Client: An arginine on a helix of my target, a BLUF domain-containing protein, meets both chains of my antibody Fv in the starting model.

The target sequence is: MLFRIIYSSRITRFLSRQELQELCHRASERNRRDNITGLFLCDGVRFLQAIEGEREVVEALMHRIGRDDRHTNISYAYRGFVTDREFPDWSMQEPFGPGDDPTIFVQKVGIDVQNVSNPHLQAQFIGFARLAASSKSRI

The starting Fv is: VH: QITLKESGPTLVKPTQTLTLTCTFSGFSLSTPGVGISWIRQPPGKALEWLASIFSFDYNLNNPSLKSRLTVTKDTSKNQVVLTMTNMDPVDTATYYCARTRYSGGDNLGLDIWGQGTLVTVSS VL: DIQMTQSPSSLSTSVGDRVTITCRASQDIGDDLAWYQQKPGKAPKLLIYAADNLQSGVASRFSGSGSGTDFTFTISSLQPEDVATYFCQQDYTKPPTFGQGTKLEIK

Computed backbone of the complex, before any changes:
């Protein structure tokens, strides 16, 4: 049996591109070592992440995530056992900057979830990406 | 100027409920990544973590004691309250509250401790 | 639960000597390891966090090293005021757990 957590949260301060790249690098190395797969989205205001793997390992990661000062107001969309992984590895999509085409963000997330069989999980991540793209396009 | 202080009864009879208050100043429990932990130390023995309470909805209890522990906070009074039910002589220990910090994904440890309060459980 | 095993359990040495205390975790904890000093009748004091980071206001003769399962705490030149019990602590997973302690004395 595998375990999955899906959470959203609010970012507490501005995170530069360099800070997001370092976060991604550290998380990717740790998660690969621990056989954690999933998807991590950041739109500059909120995080949305799915993590999946062996229960004790996923819970240990969530213990660290829950205490991280870069975000607050953690809300769980899912926390429980699952039979199969939905993701082949762990990856992250960063926010797009001013002047970038926001539809590229939606396209990348679409690729990330294209093989996800759970329609609620897929809809949640695509919905996050579309909301992020819509908000940025107004600026 | 950061301080924490434990207060409550020093003598409790078996089966009674222990209530301890941690009063702190110089920081806010509303700050992300900041928490208060309760730790106890039986005379001459190792430290044992009991519970932690962080900003917002992130609270943790030691699984070995889960049904006996309740931790609550009153942010307006800068207080955290530990309640432990069904006390037994083996629960005799010095009880500490301590501040924990987590920043940028890093655990900064239990950086400020209260002086501790000895609670003796005896008939 | 992750067991933290310290070695030695007690140590008696001379002022000026180098002191080494080890801590072994029952599983890989990365660098989520802290070292504390506790004098009789006092609360613990944080010395080292994240395996090798010296806490502000702590003397530079104290240091830590290691990652994974094996960690080392060092006092480069023992001073009389360093007589205390020293504890390691992991906070990689719930529950956070402490080592049994190493009692350090002066000969």
């Amino acid at each position: 049996m595998l375990f999955r957590i899906i959470y959203s949260s609010r970012i507490t301060r501005f995170l530069s591109r360099q800070e997001l790249q370092e976060l991604c690098h550290r998380a990717s190395e740790r998660n690969r070592r621990d056989n954690i797969t999933g998807l991590f989205l950041c739109d500059g205001v909120r995080f949305l992440q799915a993590i999946e793997g062996e229960r004790e390992v996923v819970e240990a990661l969530m213990h660290r995530i829950g205490r991280d000062d870069r975000h607050t107001n953690i809300s769980y969309a899912y926390r429980g056992f699952v039979t199969d992984r939905e993701f082949p590895d762990w990856s992250m999509q960063e926010p797009f900057g001013p002047g970038d085409d926001p539809t590229i963000f939606v396209q990348k997330v679409g690729i990330d979830v294209q093989n996800v069989s759970n329609p609620h999980l897929q809809a949640q991540f695509i919905g996050f990406a579309r909301l992020a793209a819509s908000s940025k396009s107004r600026i | 100027q950061i301080t924490l202080k434990e207060s409550g009864p020093t003598l409790v009879k078996p089966t009674q409920t222990l209530t301890l208050t941690c009063t702190f100043s110089g920081f806010s429990l509303s700050t992300p990544g900041v928490g208060i932990s309760w730790i106890r130390q039986p005379p001459g023995k190792a430290l044992e973590w009991l519970a932690s309470i962080f900003s917002f909805d992130y609270n943790l209890n030691n699984p070995s004691l889960k049904s006996r522990l309740t931790v609550t906070k009153d942010t307006s009074k800068n207080q955290v309250v530990l309640t432990m039910t069904n006390m037994d002589p083996v629960d005799t220990a010095t009880y500490y509250c301590a501040r924990t910090r987590y920043s940028g994904g890093d655990n900064l440890g239990l950086d400020i401790w209260g002086q501790g309060t000895l609670v003796t459980v005896s008939s | 639960d992750i067991q933290m095993t310290q070695s030695p359990s007690s140590l008696s040495t001379s002022v000026g000597d180098r002191v080494t205390i080890t801590c072994r975790a029952s599983q890989d904890i990365g660098d989520d390891l802290a070292w504390y000093q506790q004098k009789p009748g006092k609360a613990p004091k944080l010395l080292i966090y994240a395996a090798d980071n010296l806490q502000s206001g702590v003397a530079s003769r104290f240091s830590g090293s290691g990652s994974g399962t094996d960690f080392t705490f060092t006092i480069s030149s023992l001073q009389p005021e360093d007589v205390a019990t020293y504890f390691c602590q992991q906070d990689y997973t719930k529950p956070p757990t402490f080592g049994q302690g190493t009692k350090l004395e002066i000969k």

How is that arginine held?

Consultant: It is target R67, which lies against heavy F54 and heavy Y102 and forms a salt bridge with light D91. Nearby, the heavy chain also contacts target H63 and D69. All the structures and binding changes here come from computation, not experiment. Antibody residues are marked heavy or light and numbered sequentially along each chain. Each variant is compared with the parent, the best design so far.

Client: What does heavy S52->D do in CDR-H2?

Consultant: It ranks far higher and becomes the parent. The serine has no lasting contact with the target, whereas the aspartate hydrogen-bonds to target H63. Heavy Y58 also settles against target E59, M62 and Y76. A carboxylate is a good acceptor for a histidine ring NH, so the gain plausibly combines that bond with better seating of the loop.

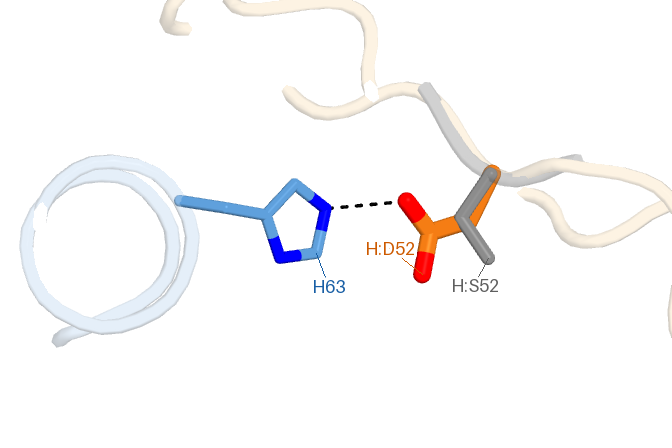
Heavy S52->D beside target H63, with the old binder laid onto the new pose, the old side chain gray, the new one orange and the target blue. These views use one predicted model apiece and draw its polar contacts as dashes; the text counts only contacts that most of the models share.

Client: And heavy G33->E, in CDR-H1?

Consultant: That variant ranks far lower, so the glycine stays. Heavy G33 only grazes target R67 and D69, while glutamate presses against that aspartate, bringing negative charges together. The bond from heavy D52 to target H63 is also lost. Repulsion and crowding are both likely causes.

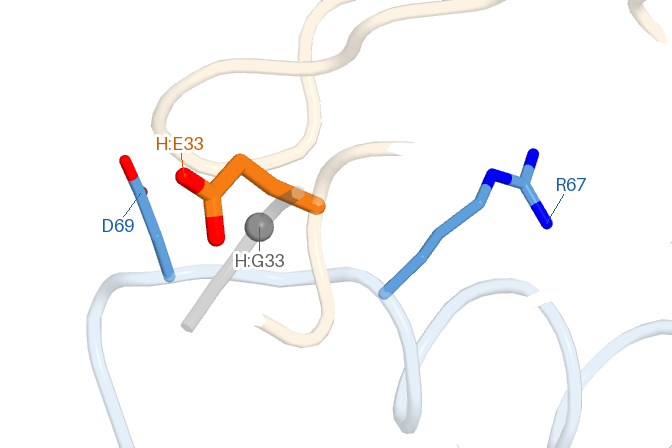
Heavy G33->E with target R67 and D69.

Client: How does heavy D106->A fare in CDR-H3?

Consultant: Its rank is about the same, and the parent is kept. The aspartate forms a salt bridge with target R26, and alanine offers no steady contact in its place. The bridge apparently adds little, perhaps because pairing the charges only just repays the cost of taking them out of water.

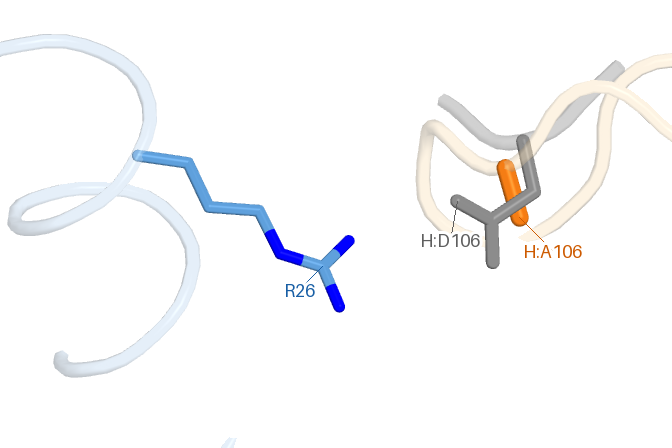
Heavy D106->A with target R26.

Client: What about light K94->E, in CDR-L3?

Consultant: This ranks higher and is carried forward alongside heavy D52. The lysine rests against target H63 but puts a positive charge near target R67. Glutamate instead forms salt bridges with target R64 and R67. Turning repulsion into attraction seems to outweigh the hydrogen bonds lost between heavy S103 and target D69 and between the light Y92 backbone and target R64.

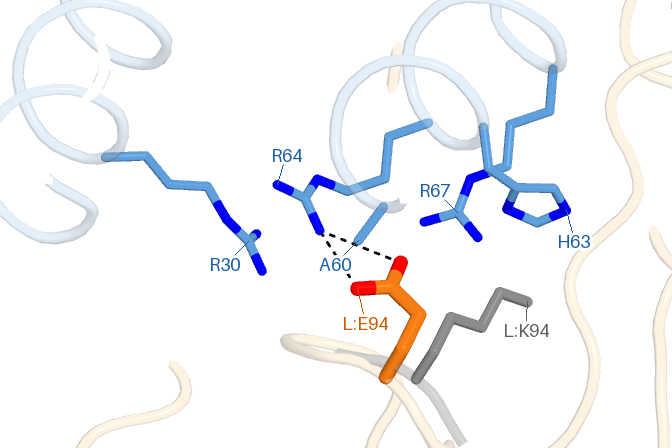
Light K94->E with target R30, A60, H63, R64 and R67.

Client: What happens with heavy G33->D?

Consultant: It ranks far below the parent. Where glycine makes only glancing contact, aspartate sits against the like-charged target D69. The pose shifts, and heavy Y58 loses contacts with target E59 and M62. Both acids fare badly here, which suggests repulsion, though neither variant separates the cost of charge from that of adding a side chain.

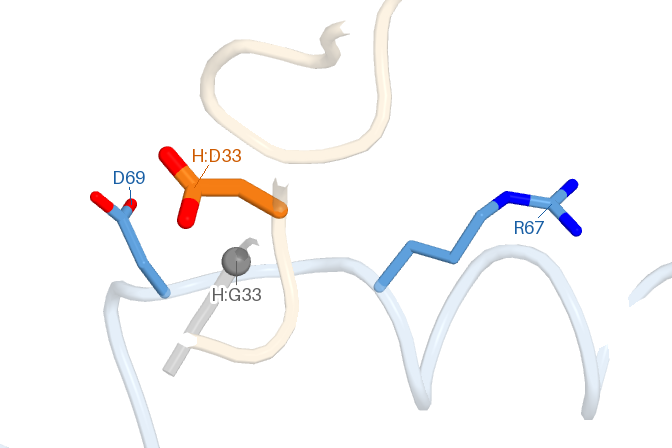
Heavy G33->D with target R67 and D69.

Client: And heavy L60->T, in CDR-H2?

Consultant: The ranking goes down, so leucine remains. Both side chains touch target H63, and threonine adds a hydrogen bond to target R67. New salt bridges appear elsewhere, while heavy Y58 loses contacts with target E59 and R79. These mixed changes give no clear explanation, although the larger, nonpolar leucine may cover the histidine better.

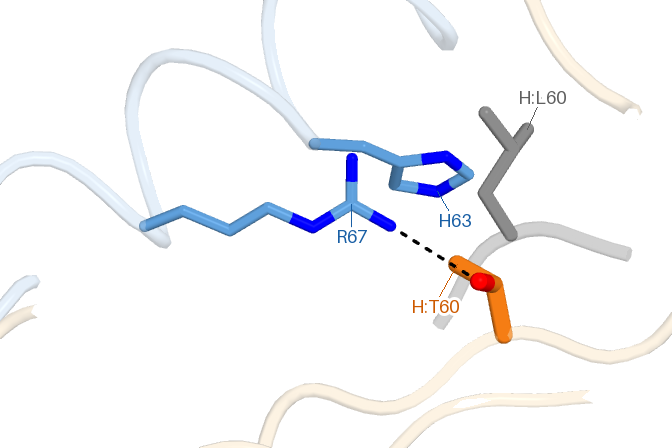
Heavy L60->T with target H63 and R67.

Client: Where does light D91->L, in CDR-L3, come out?

Consultant: Lower than the parent. The salt bridge to target R67 disappears, and leucine finds no stable partner. Heavy Y102 also loses its hydrogen bond to that arginine. Heavy D52 picks up a salt bridge to it, but this apparently cannot replace the original arrangement.

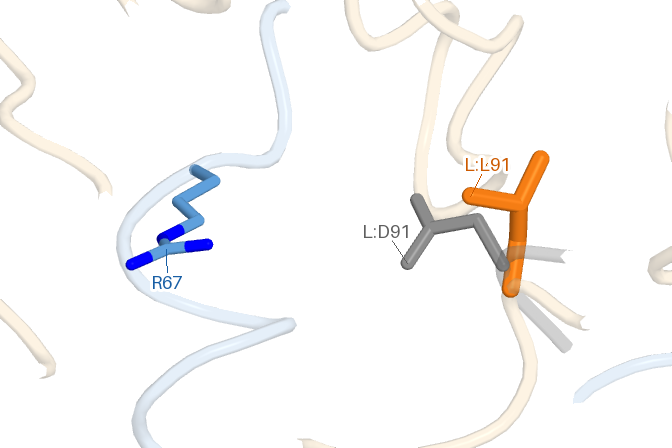
Light D91->L with target R67.

Client: What does heavy Y58->R do in CDR-H2?

Consultant: It ranks about level and is not adopted. In the parent, the tyrosine hydrogen-bonds to target E59 and lies against it and target M62, H63 and R79. Arginine forms a salt bridge with target E59, a hydrogen bond to target Y76 and a backbone hydrogen bond to target H63. It also approaches the positive target R79, so gains and penalties may cancel.

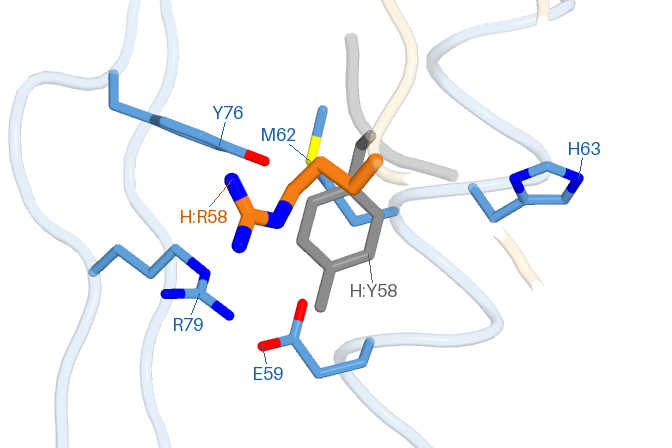
Heavy Y58->R with target E59, M62, H63, Y76 and R79.

Client: In the same loop, what about heavy F54->N?

Consultant: That mutation ranks lower. Phenylalanine lies against target R67, whereas asparagine merely brushes target H63, G66 and R67. An aromatic ring offers arginine a broad face and can attract its positive charge, which a small amide probably cannot match.

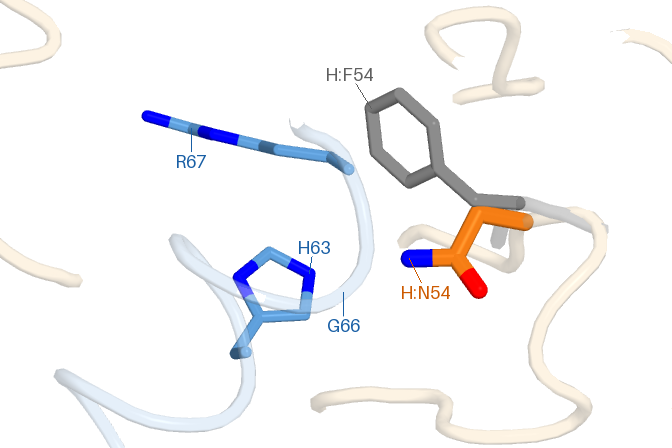
Heavy F54->N with target H63, G66 and R67.

Client: How does heavy G104->W fare in CDR-H3?

Consultant: It falls far down the ranking. The glycine backbone hydrogen-bonds to target D69 and R70. Tryptophan keeps the bond to target D69 and reaches target R13, L15 and E19, but loses the bond to target R70. Glycine may allow a close approach or backbone shape that matters more than the added surface.

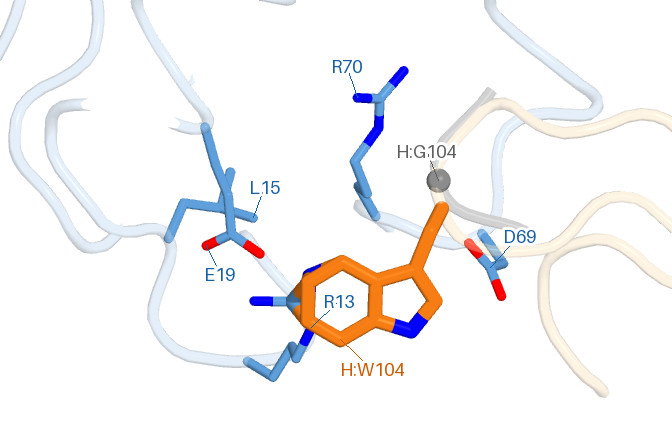
Heavy G104->W with target R13, L15, E19, D69 and R70.

Client: And heavy F56->V, in CDR-H2?

Consultant: Valine ranks lower. The phenylalanine covers a largely nonpolar patch made of target M62, G66, I74 and Y76. Valine makes no persistent target contact, so although it is hydrophobic, it is probably too short to reach.

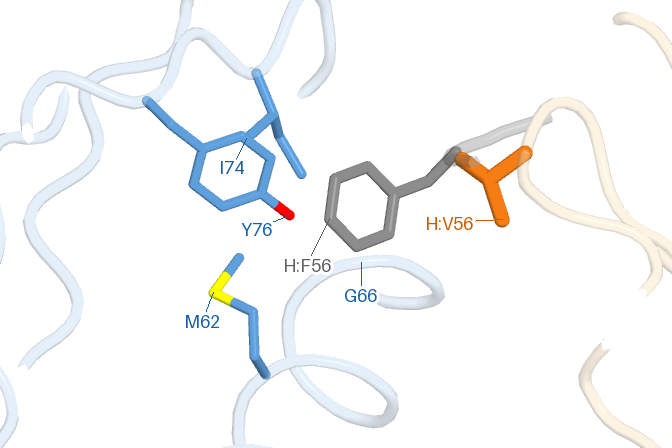
Heavy F56->V with target M62, G66, I74 and Y76.

Client: What about heavy F56->L?

Consultant: This also ranks below the parent, which keeps its phenylalanine. Of that patch, leucine retains only target I74, and heavy Y58 loses contacts with target E59 and M62. Together, the valine and leucine variants suggest that the patch needs the reach and breadth of a ring.

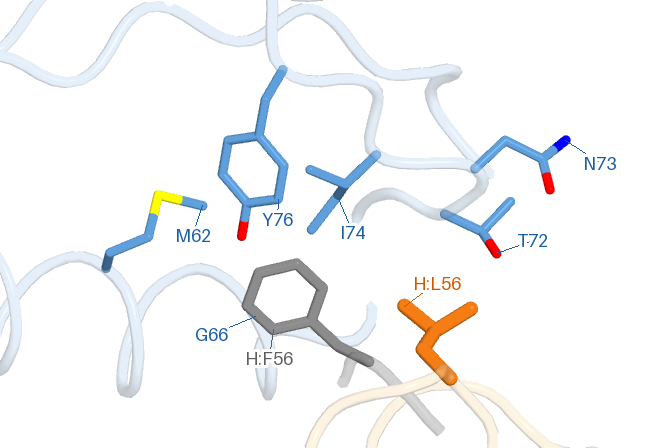
Heavy F56->L with target M62, G66, T72, N73, I74 and Y76.

Client: Where does heavy F54->L rank?

Consultant: Far lower. Leucine still contacts target R67, as phenylalanine does, and adds target G66. Simply touching the arginine seems insufficient, which fits a preference for an aromatic face. The contacts do not explain why the drop is larger than with asparagine.

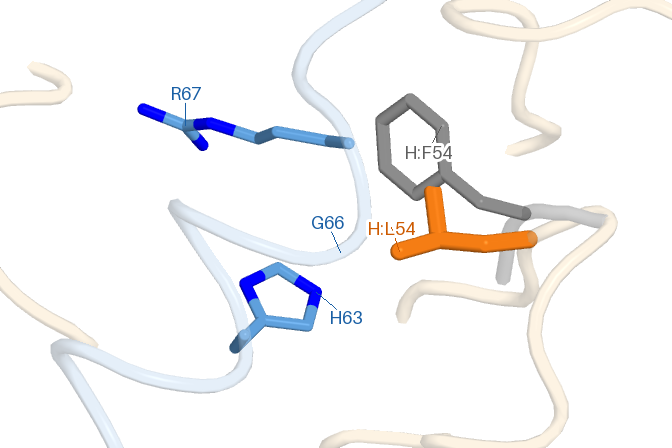
Heavy F54->L with target H63, G66 and R67.

Client: And heavy F54->R?

Consultant: It ranks lower than the parent. The ring's contact with target R67 gives way to a hydrogen bond to that residue's backbone and a salt bridge with target D69. The pose shifts, separating heavy P32 from target D69 and heavy F56 from target G66. The new charge pair apparently does not repay the lost ring and the rearrangement.

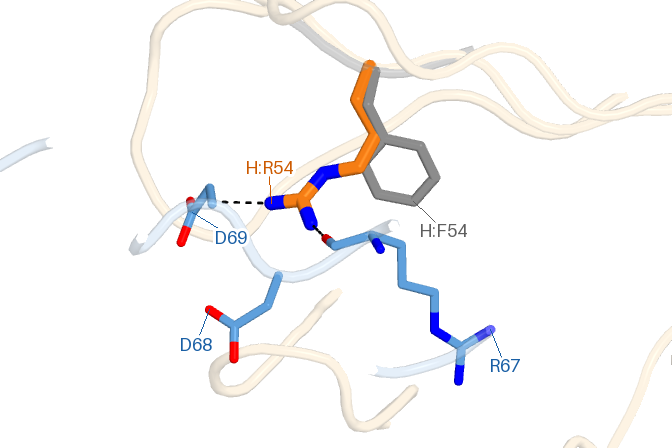
Heavy F54->R with target R67, D68 and D69, the old binder laid onto the new pose.

Client: What does heavy F54->S give?

Consultant: A lower rank, so phenylalanine stays. Serine scarcely reaches target R67, and heavy Y102 loses its hydrogen bond there. Light E94 also loses its salt bridges to target R64 and R67, although light D32 and heavy D52 form new ones. The missing aromatic ring is common to every mutation at this position and is the likeliest shared cause.

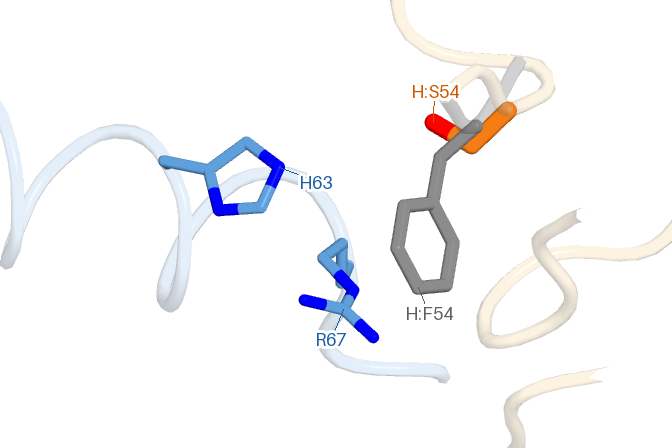
Heavy F54->S with target H63 and R67.

Client: How about heavy Y58->S?

Consultant: This variant ranks higher and becomes the parent. Serine keeps contact with target H63 but gives up the tyrosine's contacts with target E59, M62 and R79, including the hydrogen bond. The contacts alone do not explain the gain. A small side chain might let the loop settle with less strain, which would fit the bulky arginine ranking level with tyrosine, but that is conjecture.

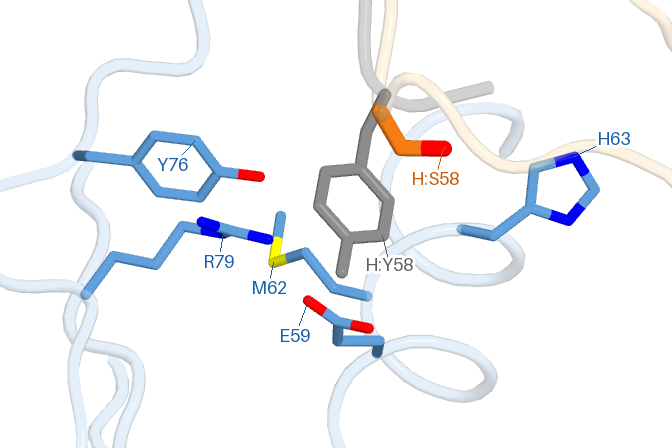
Heavy Y58->S with target E59, M62, H63, Y76 and R79.

Client: Which design is best overall?

Consultant: The one carrying heavy S52->D + light K94->E + heavy Y58->S. It ranks far higher than the start, and its interface is predicted with confidence.

Its sequence is: VH: QITLKESGPTLVKPTQTLTLTCTFSGFSLSTPGVGISWIRQPPGKALEWLADIFSFDSNLNNPSLKSRLTVTKDTSKNQVVLTMTNMDPVDTATYYCARTRYSGGDNLGLDIWGQGTLVTVSS VL: DIQMTQSPSSLSTSVGDRVTITCRASQDIGDDLAWYQQKPGKAPKLLIYAADNLQSGVASRFSGSGSGTDFTFTISSLQPEDVATYFCQQDYTEPPTFGQGTKLEIK

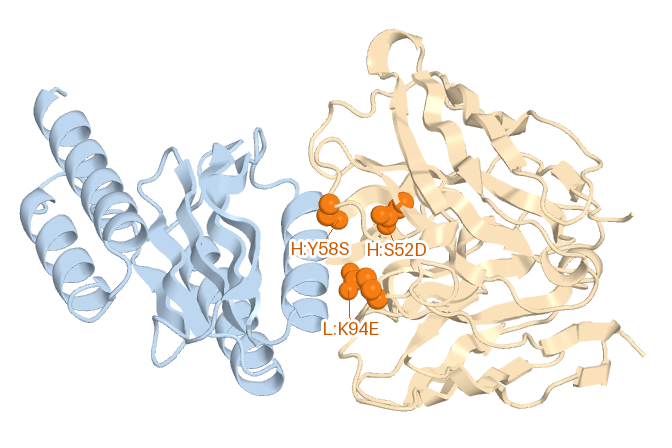
The whole final complex, with the target pale blue, the binder pale orange and the side chains that differ from the start as orange spheres.

Client: What does this target want from a binder?

Consultant: The predictions favor surrounding target R67 with aromatic rings and acids. Heavy F54 and heavy Y102 supply the rings, though only the former is tested by mutation. Light D91 and light E94 supply the negative charge, with the glutamate also reaching target R64.

Around target H63, they favor a hydrogen-bonding aspartate at heavy 52, leucine over threonine at heavy 60, and a small serine at heavy 58. The patch of target M62, G66, I74 and Y76 is best served by the broad ring of heavy F56. Beside target D69, glycine is preferred at heavy 33 and heavy 104, while the salt bridge from heavy D106 to target R26 appears dispensable.

For stronger predicted binding, avoid acids at heavy 33, lysine at light 94, tryptophan at heavy 104, and losing the acid at light 91 or the rings at heavy 54 and heavy 56.